The target is 2-amino-4-hydroxy-6-hydroxymethyldihydropteridine diphosphokinase, a folate biosynthesis enzyme, from a Patescibacteria bacterium.

Target sequence, possibly a single domain: MANKVTAYLALGSNIDDRLAFLVKAETMLRTHPEIELLKTSKIYETEPWPRNELPNNHPHEEEGQKWFLNQVVEIKTPLSPQKLADVIAIIEQKIGRIKREHWGAREIDIDILLYGGQIIDTPDLHIPHRHMQDRQFVLVPLVEIAPELKDPLTGRKFSKILEEVKKEDNHKVTPFL

The binder is an antibody Fv, starting from: VH: EVQLVESGGGLVQPGGSLRLSCAASGFTFSTNEMSWVRQAPGKGLEWVSVIYFGDITYYADSVKGRFTISRHNSKNTLYLQMNSLRAEDTAVYYCARRLQSFDVWGQGTTVTVSS VL: DIVMTQSPSFLSASVGDRVTITCRASQGIIFNELAWYQQKPGKAPKLLIYAASRLQSGVPSRFSGSGSGTEFTLTISSLQPEDFATYYCQQDVDFYLYTFGQGTKLEIK

This is the structural model for those sequences.
Amino acid sequence: MANKVTAYLALGSNIDDRLAFLVKAETMLRTHPEIELLKTSKIYETEPWPRNELPNNHPHEEEGQKWFLNQVVEIKTPLSPQKLADVIAIIEQKIGRIKREHWGAREIDIDILLYGGQIIDTPDLHIPHRHMQDRQFVLVPLVEIAPELKDPLTGRKFSKILEEVKKEDNHKVTPFL
Amino acid sequence: EVQLVESGGGLVQPGGSLRLSCAASGFTFSTNEMSWVRQAPGKGLEWVSVIYFGDITYYADSVKGRFTISRHNSKNTLYLQMNSLRAEDTAVYYCARRLQSFDVWGQGTTVTVSS
Amino acid sequence: DIVMTQSPSFLSASVGDRVTITCRASQGIIFNELAWYQQKPGKAPKLLIYAASRLQSGVPSRFSGSGSGTEFTLTISSLQPEDFATYYCQQDVDFYLYTFGQGTKLEIK
Repeated sequence: MANKVTAYLALGSNIDDRLAFLVKAETMLRTHPEIELLKTSKIYETEPWPRNELPNNHPHEEEGQKWFLNQVVEIKTPLSPQKLADVIAIIEQKIGRIKREHWGAREIDIDILLYGGQIIDTPDLHIPHRHMQDRQFVLVPLVEIAPELKDPLTGRKFSKILEEVKKEDNHKVTPFL
Repeated sequence: EVQLVESGGGLVQPGGSLRLSCAASGFTFSTNEMSWVRQAPGKGLEWVSVIYFGDITYYADSVKGRFTISRHNSKNTLYLQMNSLRAEDTAVYYCARRLQSFDVWGQGTTVTVSS
Repeated sequence: DIVMTQSPSFLSASVGDRVTITCRASQGIIFNELAWYQQKPGKAPKLLIYAASRLQSGVPSRFSGSGSGTEFTLTISSLQPEDFATYYCQQDVDFYLYTFGQGTKLEIK
């Protein structure tokens, strides 16, 4: 029997039909034979950084870029961290049929936030995902579906980390309807 | 010029094994999605197996556990190892590249499973 | 699994005719990820249409594709002698399971 590990993935999209890209990515994860989708957060709309590029005259919206839609999912998988990353890259490729350039905007981004309690820091893979502890667009949906989850780097609950980040940062993260 | 050439087909008894090869040229082999698709005599097309980068593989239920797709990137060669062959595996086997759908096909190699 | 059903299975037509072949999916095809192939006896399939309506390079403009959701069509606007073949639709929504329609054989009348 292959051992299954609980992992957390962040999904994000900020161009074109953002919701359709998220729905397709979730569907591909849900139907994958080696991935069991356990929980999905609400979808949140999130304010881009830096703040001085707010939506009133936001340059990316004029070029087809929008505020982000973000979601976090909890999965269980027998795939190794590298194989999971490879499957994720295949999903991104299948959704992003115009993604062949080195531009920053993508139809879909899928990131491994956490893979069990493992700490991985290689040129190819960083788990826990870099900077997740500072970003409300990750922490809000993550704490929604996993309120007791602890950061393997520090042993602190992400719910507490989120409380601290909210005191210092009023960046908008609101449910998308 | 993109080309795919299959080989290794033949006559084999039920329960036997056979390995098909597909020589590829004219494109970057290691990063492309490659599949095997078969066609039984007088029947339609049936997808068999796919290999992606990172050697991520998937199989149709009808062959899962019996067939293994693999490749050798430095030789630009795709393989299909077929074990525990059955009469219903009798078909022409095509290798195909998928970029914009299955855009390149080989000419096929025939496998006959018969007593 | 997404089951692809073509109609008709068999069609008899004359040179110059307009023909339409239909492909129905058991589930909606997201992003119109549907392809059409032509196959002549003893030959490998040839890609005609991808993404439901995009013409593959080198394919004559008399071929066209349309549709969305669960219903897709291949149209040949004026049949030529070389168009008598078997036609297959194929979905690639699930990247771990590709499925083809059962085929439509187009014969000369």

The site is mostly helical, covering parts of A20 to T31 and K83 to I98, along with loop residues such as H32 and P33. Heavy and light chain residues carry the prefixes H: and L: and are numbered sequentially along each chain; target residues have no prefix. All structures and effects here are computed predictions about the interface, not measurements.

## Mutant 1: H:R98G and L:Y96H

H:R98 in CDR-H3 puts a positive charge near K94. L:Y96 in CDR-L3 lies against T31, H32 and P33 and hydrogen-bonds to the T31 backbone. Predicted binding is essentially unchanged, and the starting sequence remains the working design.

The glycine makes no lasting contact, the histidine keeps only P33, and H:E33 loses its salt bridge to K94. Relief of repulsion and new contacts from H:L99 and H:Q100 may offset these losses.

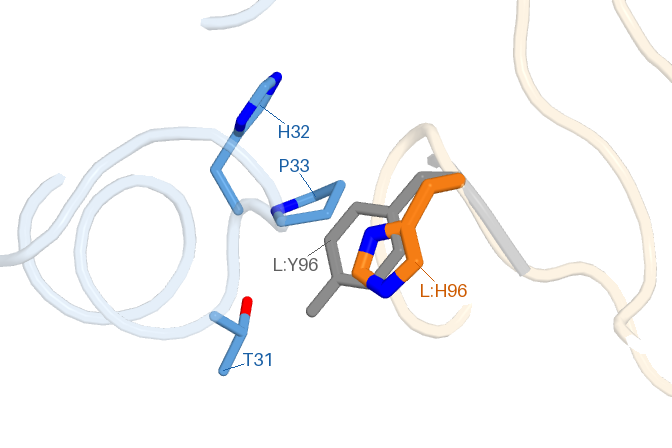
L:Y96H beside T31, H32 and P33, with the old side chain in gray, the new one in orange and target residues in blue. Dashes in these pictures mark polar contacts in a single prediction; some don't hold up in repeat predictions, and the text doesn't count them.

## Mutant 2: H:G54L

H:G54 in CDR-H2 hydrogen-bonds to K83 through its backbone. The change is predicted to impair binding and is dropped.

Leucine packs against D86, but the hydrogen bond disappears and H:I56 loses V87. A side chain here probably disturbs the close fit of the loop.

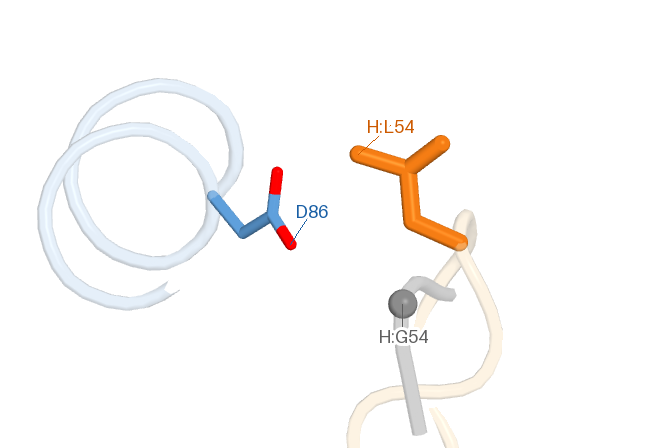
H:G54L with target residue D86.

## Mutant 3: L:I30L and L:V93A

L:I30 in CDR-L1 only grazes K24, and L:V93 in CDR-L3 only grazes M28. The modelled interaction gets stronger, and both changes enter the working design.

L:L30 now rests against K24, while the L:A93 backbone hydrogen-bonds to it. L:D94 gains hydrogen bonds to T31 and K94, although L:Y96 loses its bond to T31. The reshaped side chains may let both loops settle closer, but neither can be credited alone.

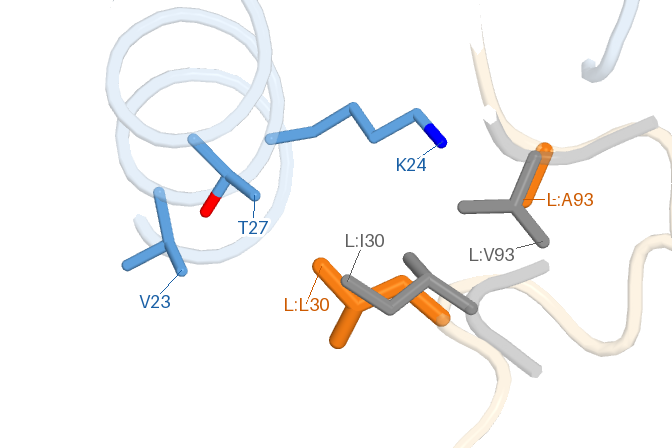
L:I30L and L:V93A near V23, K24 and T27.

## Mutant 4: H:D55Y and L:Y96I

H:D55 in CDR-H2 sits at the fringe of K83, and L:Y96 now leans on P33. This pair is expected to reduce affinity, so it is set aside.

The new tyrosine stays peripheral and the isoleucine keeps P33. However, H:Y58 loses P33 and L:D94 loses both hydrogen bonds, suggesting that the cost lies in disturbed neighbors.

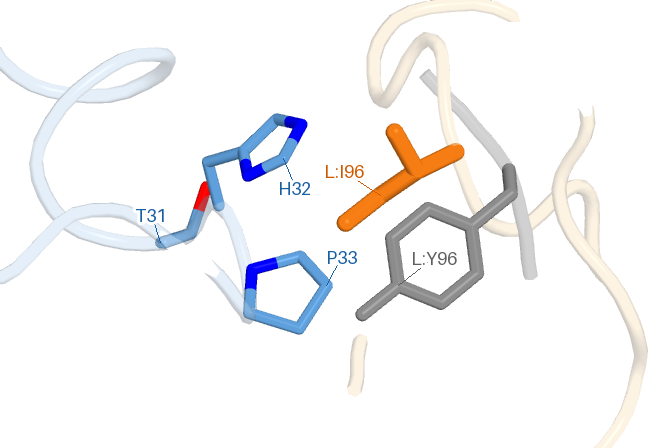
L:Y96I alongside T31, H32 and P33.

## Mutant 5: H:Y52H and L:Y50W

H:Y52 in CDR-H2 covers I90 and hydrogen-bonds to K94, while framework residue L:Y50 has no stable target contact. The predicted effect is negative, and neither change is kept.

Histidine retains I90 but loses the bond to K94, plausibly because it is shorter. The tryptophan remains out of contact. L:D94 again loses its hydrogen bonds, which new L:Y96 bonds to T31 apparently cannot make up for.

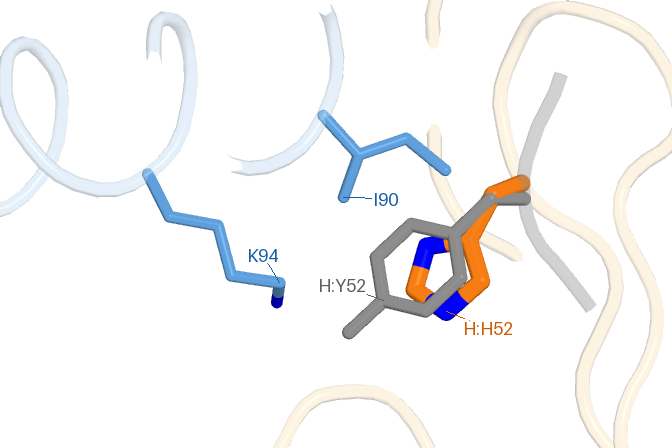
H:Y52H next to I90 and K94.

## Mutant 6: H:Y58S and L:D94Q

H:Y58 in CDR-H2 packs against H32 and P33 and hydrogen-bonds to H32. L:D94 bonds to T31 and, through its backbone, to K94. The mutant is expected to be a much weaker binder and is discarded.

Serine makes no persistent contact, and glutamine keeps only the backbone bond. The antibody shifts, breaking the links from H:E33 and H:Y52 to K94. Losing the aromatic ring may remove an anchor, though the glutamine could contribute.

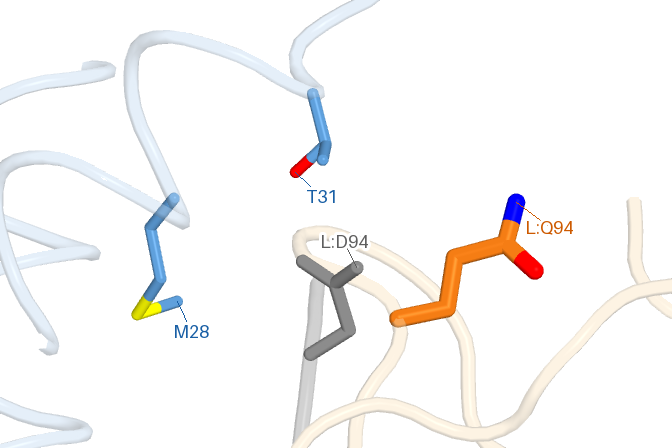
L:D94Q near M28 and T31.

## Mutant 7: H:E33V and H:I56N

H:E33 in CDR-H1 forms salt bridges with K94 and R97. H:I56 in CDR-H2 nestles among K83, D86, V87 and I90. These changes are predicted to impair binding severely, and the working design stands.

The complex cannot be modelled with confidence, so its contacts are unknown. Removing a complementary charge while making a nonpolar contact polar probably weakens two supports at once.

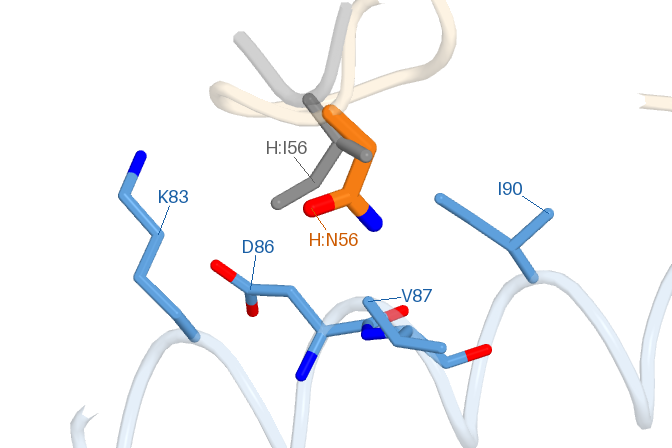
H:I56N with K83, D86, V87 and I90, the mutant laid onto the earlier design's pose.

## Mutant 8: L:F95I

L:F95 in CDR-L3 touches M28, H32, V87, I90 and I91. Isoleucine is predicted to improve binding and joins the working design.

It packs against I90 and K94. The lysine changes partners, gaining L:E33 and the L:D92 backbone while losing H:E33, H:Y52 and the L:D94 backbone. A smaller hydrophobic side chain may fit more easily, but the contacts alone do not explain the gain.

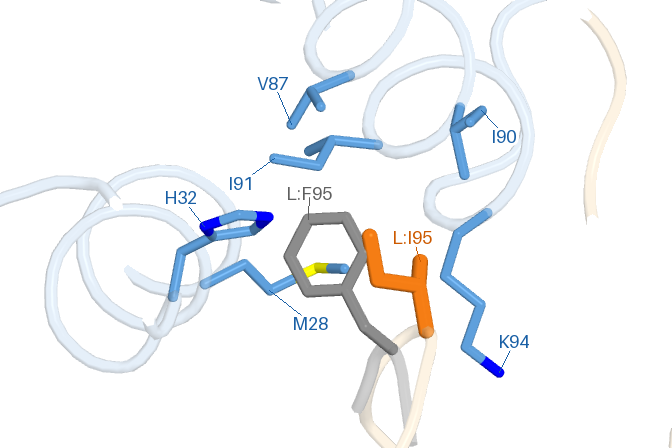
L:F95I among M28, H32, V87, I90, I91 and K94.

## Mutant 9: H:L99S

H:L99 in CDR-H3 has no consistent target contact at this stage. The predicted effect is neutral, so leucine stays.

The serine hydrogen-bonds to R97 through its backbone. Such a bond needs no particular side chain, which may be why the swap matters little.

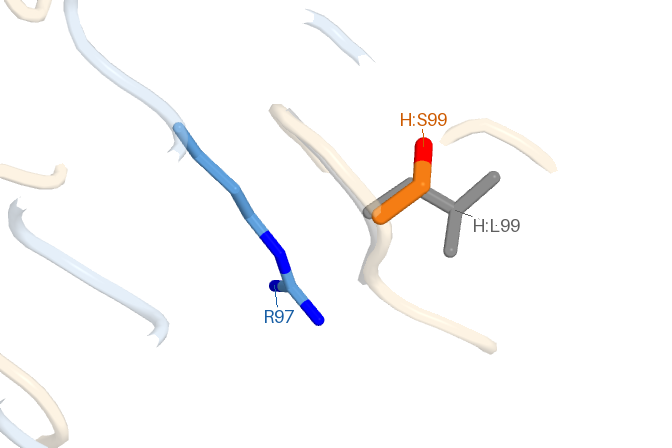
H:L99S beside R97.

## Mutant 10: H:R98N

H:R98 still holds its positive charge close to K94. The change is expected to enhance affinity and is carried forward.

Asparagine only brushes K94 and R97. K94 regains its salt bridge to H:E33, packing with H:Y52 and a hydrogen bond to L:Y98, while releasing L:E33 and L:D92. Relief of repulsion is the likely cause. Glycine also removed this charge in mutant 1, where the accompanying change may have masked a benefit.

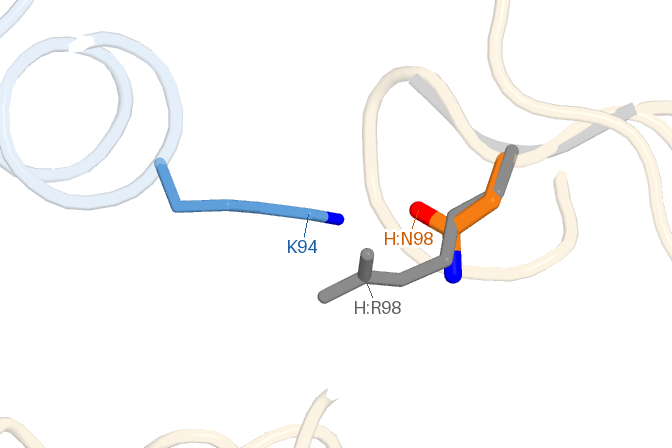
H:R98N next to K94.

## Mutant 11: H:Q100R and L:Y96N

H:Q100 in CDR-H3 makes glancing contact with R97 and R100. L:Y96 now spans M28, T31, H32 and P33 and hydrogen-bonds to the M28 backbone. The modelled interaction gets weaker, and the pair is not adopted.

The new arginine and L:R54 both form salt bridges with E101. But asparagine holds only P33, and L:I95 loses M28. The lost packing probably outweighs charge pairs at the rim.

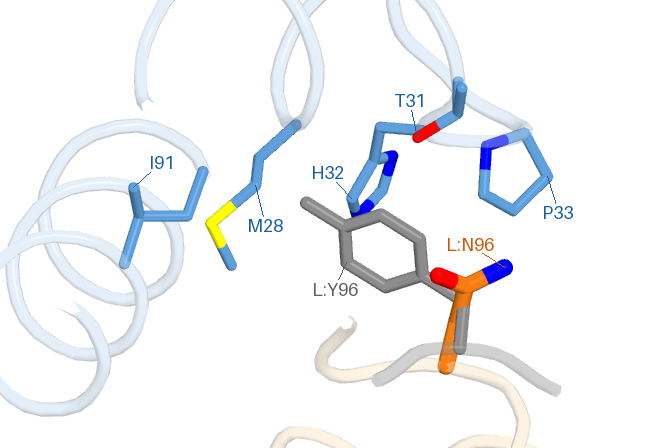
L:Y96N with M28, T31, H32, P33 and I91.

## Mutant 12: H:G54R

H:G54 retains its backbone bond to K83. Arginine is expected to reduce affinity sharply, so glycine stays.

The arginine forms a salt bridge with D86, but the K83 bond is lost, H:I56 leaves K83, and L:I95 and L:Y96 lose links to M28. As with leucine, reaching D86 seems a poor trade for the fit that glycine allows.

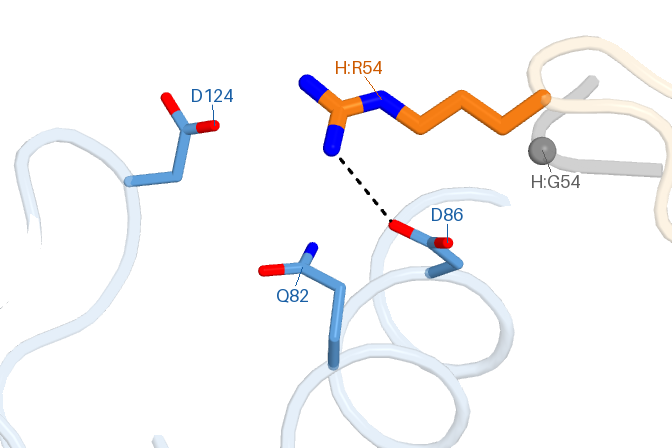
H:G54R near Q82, D86 and D124.

## Mutant 13: H:Y58V and H:L99I

H:Y58 engages H32 and P33, and the H:L99 backbone now bonds to R97. The predicted effect is strongly negative, and both changes are dropped.

Valine merely skims I90, and isoleucine skims R97. The antibody slides much as in mutant 6, with H:Y52 and H:F53 meeting Q93 and H:E33 trading K94 for R97. The loss of H:Y58, common to both mutants, is the likelier cause.

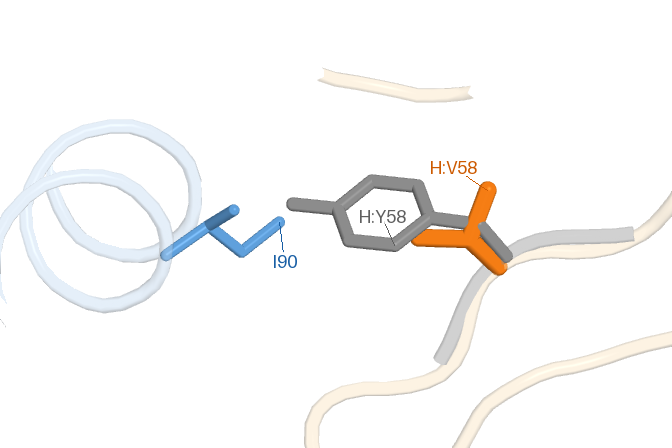
H:Y58V near I90, with the old binder laid onto the new pose.

## Mutant 14: H:Y58I

Here H:Y58, with its packing on H32 and P33 and its bond to H32, is changed alone. The mutant is expected to be a far weaker binder and is not kept.

Isoleucine packs against I90 instead, H:Y52 loses K94, and L:Y96 loses its bond to M28. This isolates the tyrosine's importance: hydrophobicity apparently cannot replace its reach and hydroxyl group.

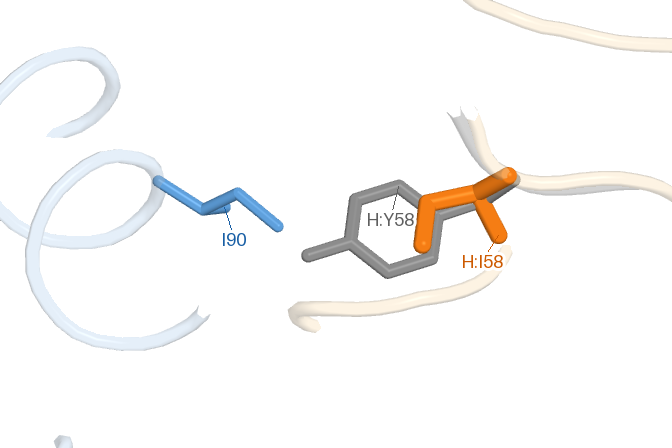
H:Y58I near I90, with the old binder laid onto the new pose.

## What this target wants

The best design is mutant 10, which carries L:I30L, L:V93A, L:F95I and H:R98N. Its interface is modelled confidently, and it is predicted to bind much more strongly than the start.

Final sequence: VH: EVQLVESGGGLVQPGGSLRLSCAASGFTFSTNEMSWVRQAPGKGLEWVSVIYFGDITYYADSVKGRFTISRHNSKNTLYLQMNSLRAEDTAVYYCARNLQSFDVWGQGTTVTVSS VL: DIVMTQSPSFLSASVGDRVTITCRASQGILFNELAWYQQKPGKAPKLLIYAASRLQSGVPSRFSGSGSGTEFTLTISSLQPEDFATYYCQQDADIYLYTFGQGTKLEIK

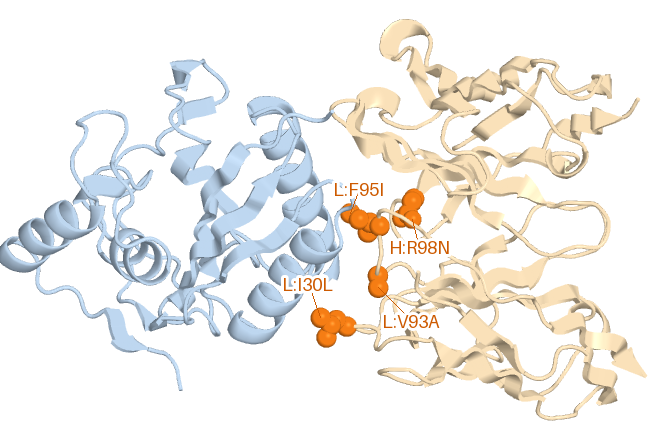
The final complex, with the target in pale blue, the binder in pale orange and side chains that differ from the start as orange spheres.

The predictions favor tyrosine at H:58 against H32 and P33, glycine at H:54 beside K83, and a neutral residue such as asparagine at H:98. Around K94 they favor acidic and hydrogen-bonding partners, supplied by H:E33 and L:Y98. Nonpolar packing comes from H:Y52, H:F53 and H:I56 on I90, and from isoleucine, preferred over phenylalanine, at L:95.

On the other helix, leucine at L:30 and alanine at L:93 are favored as a pair, joining L:F31 and the acidic L:E33 around K24. Tyrosine at L:96 gives the broadest coverage from M28 to P33, though it was never changed alone.

The predictions argue against positive charge beside K94, bulk at H:54, small or aliphatic replacements for H:Y58, and peripheral salt bridges gained at the expense of central packing.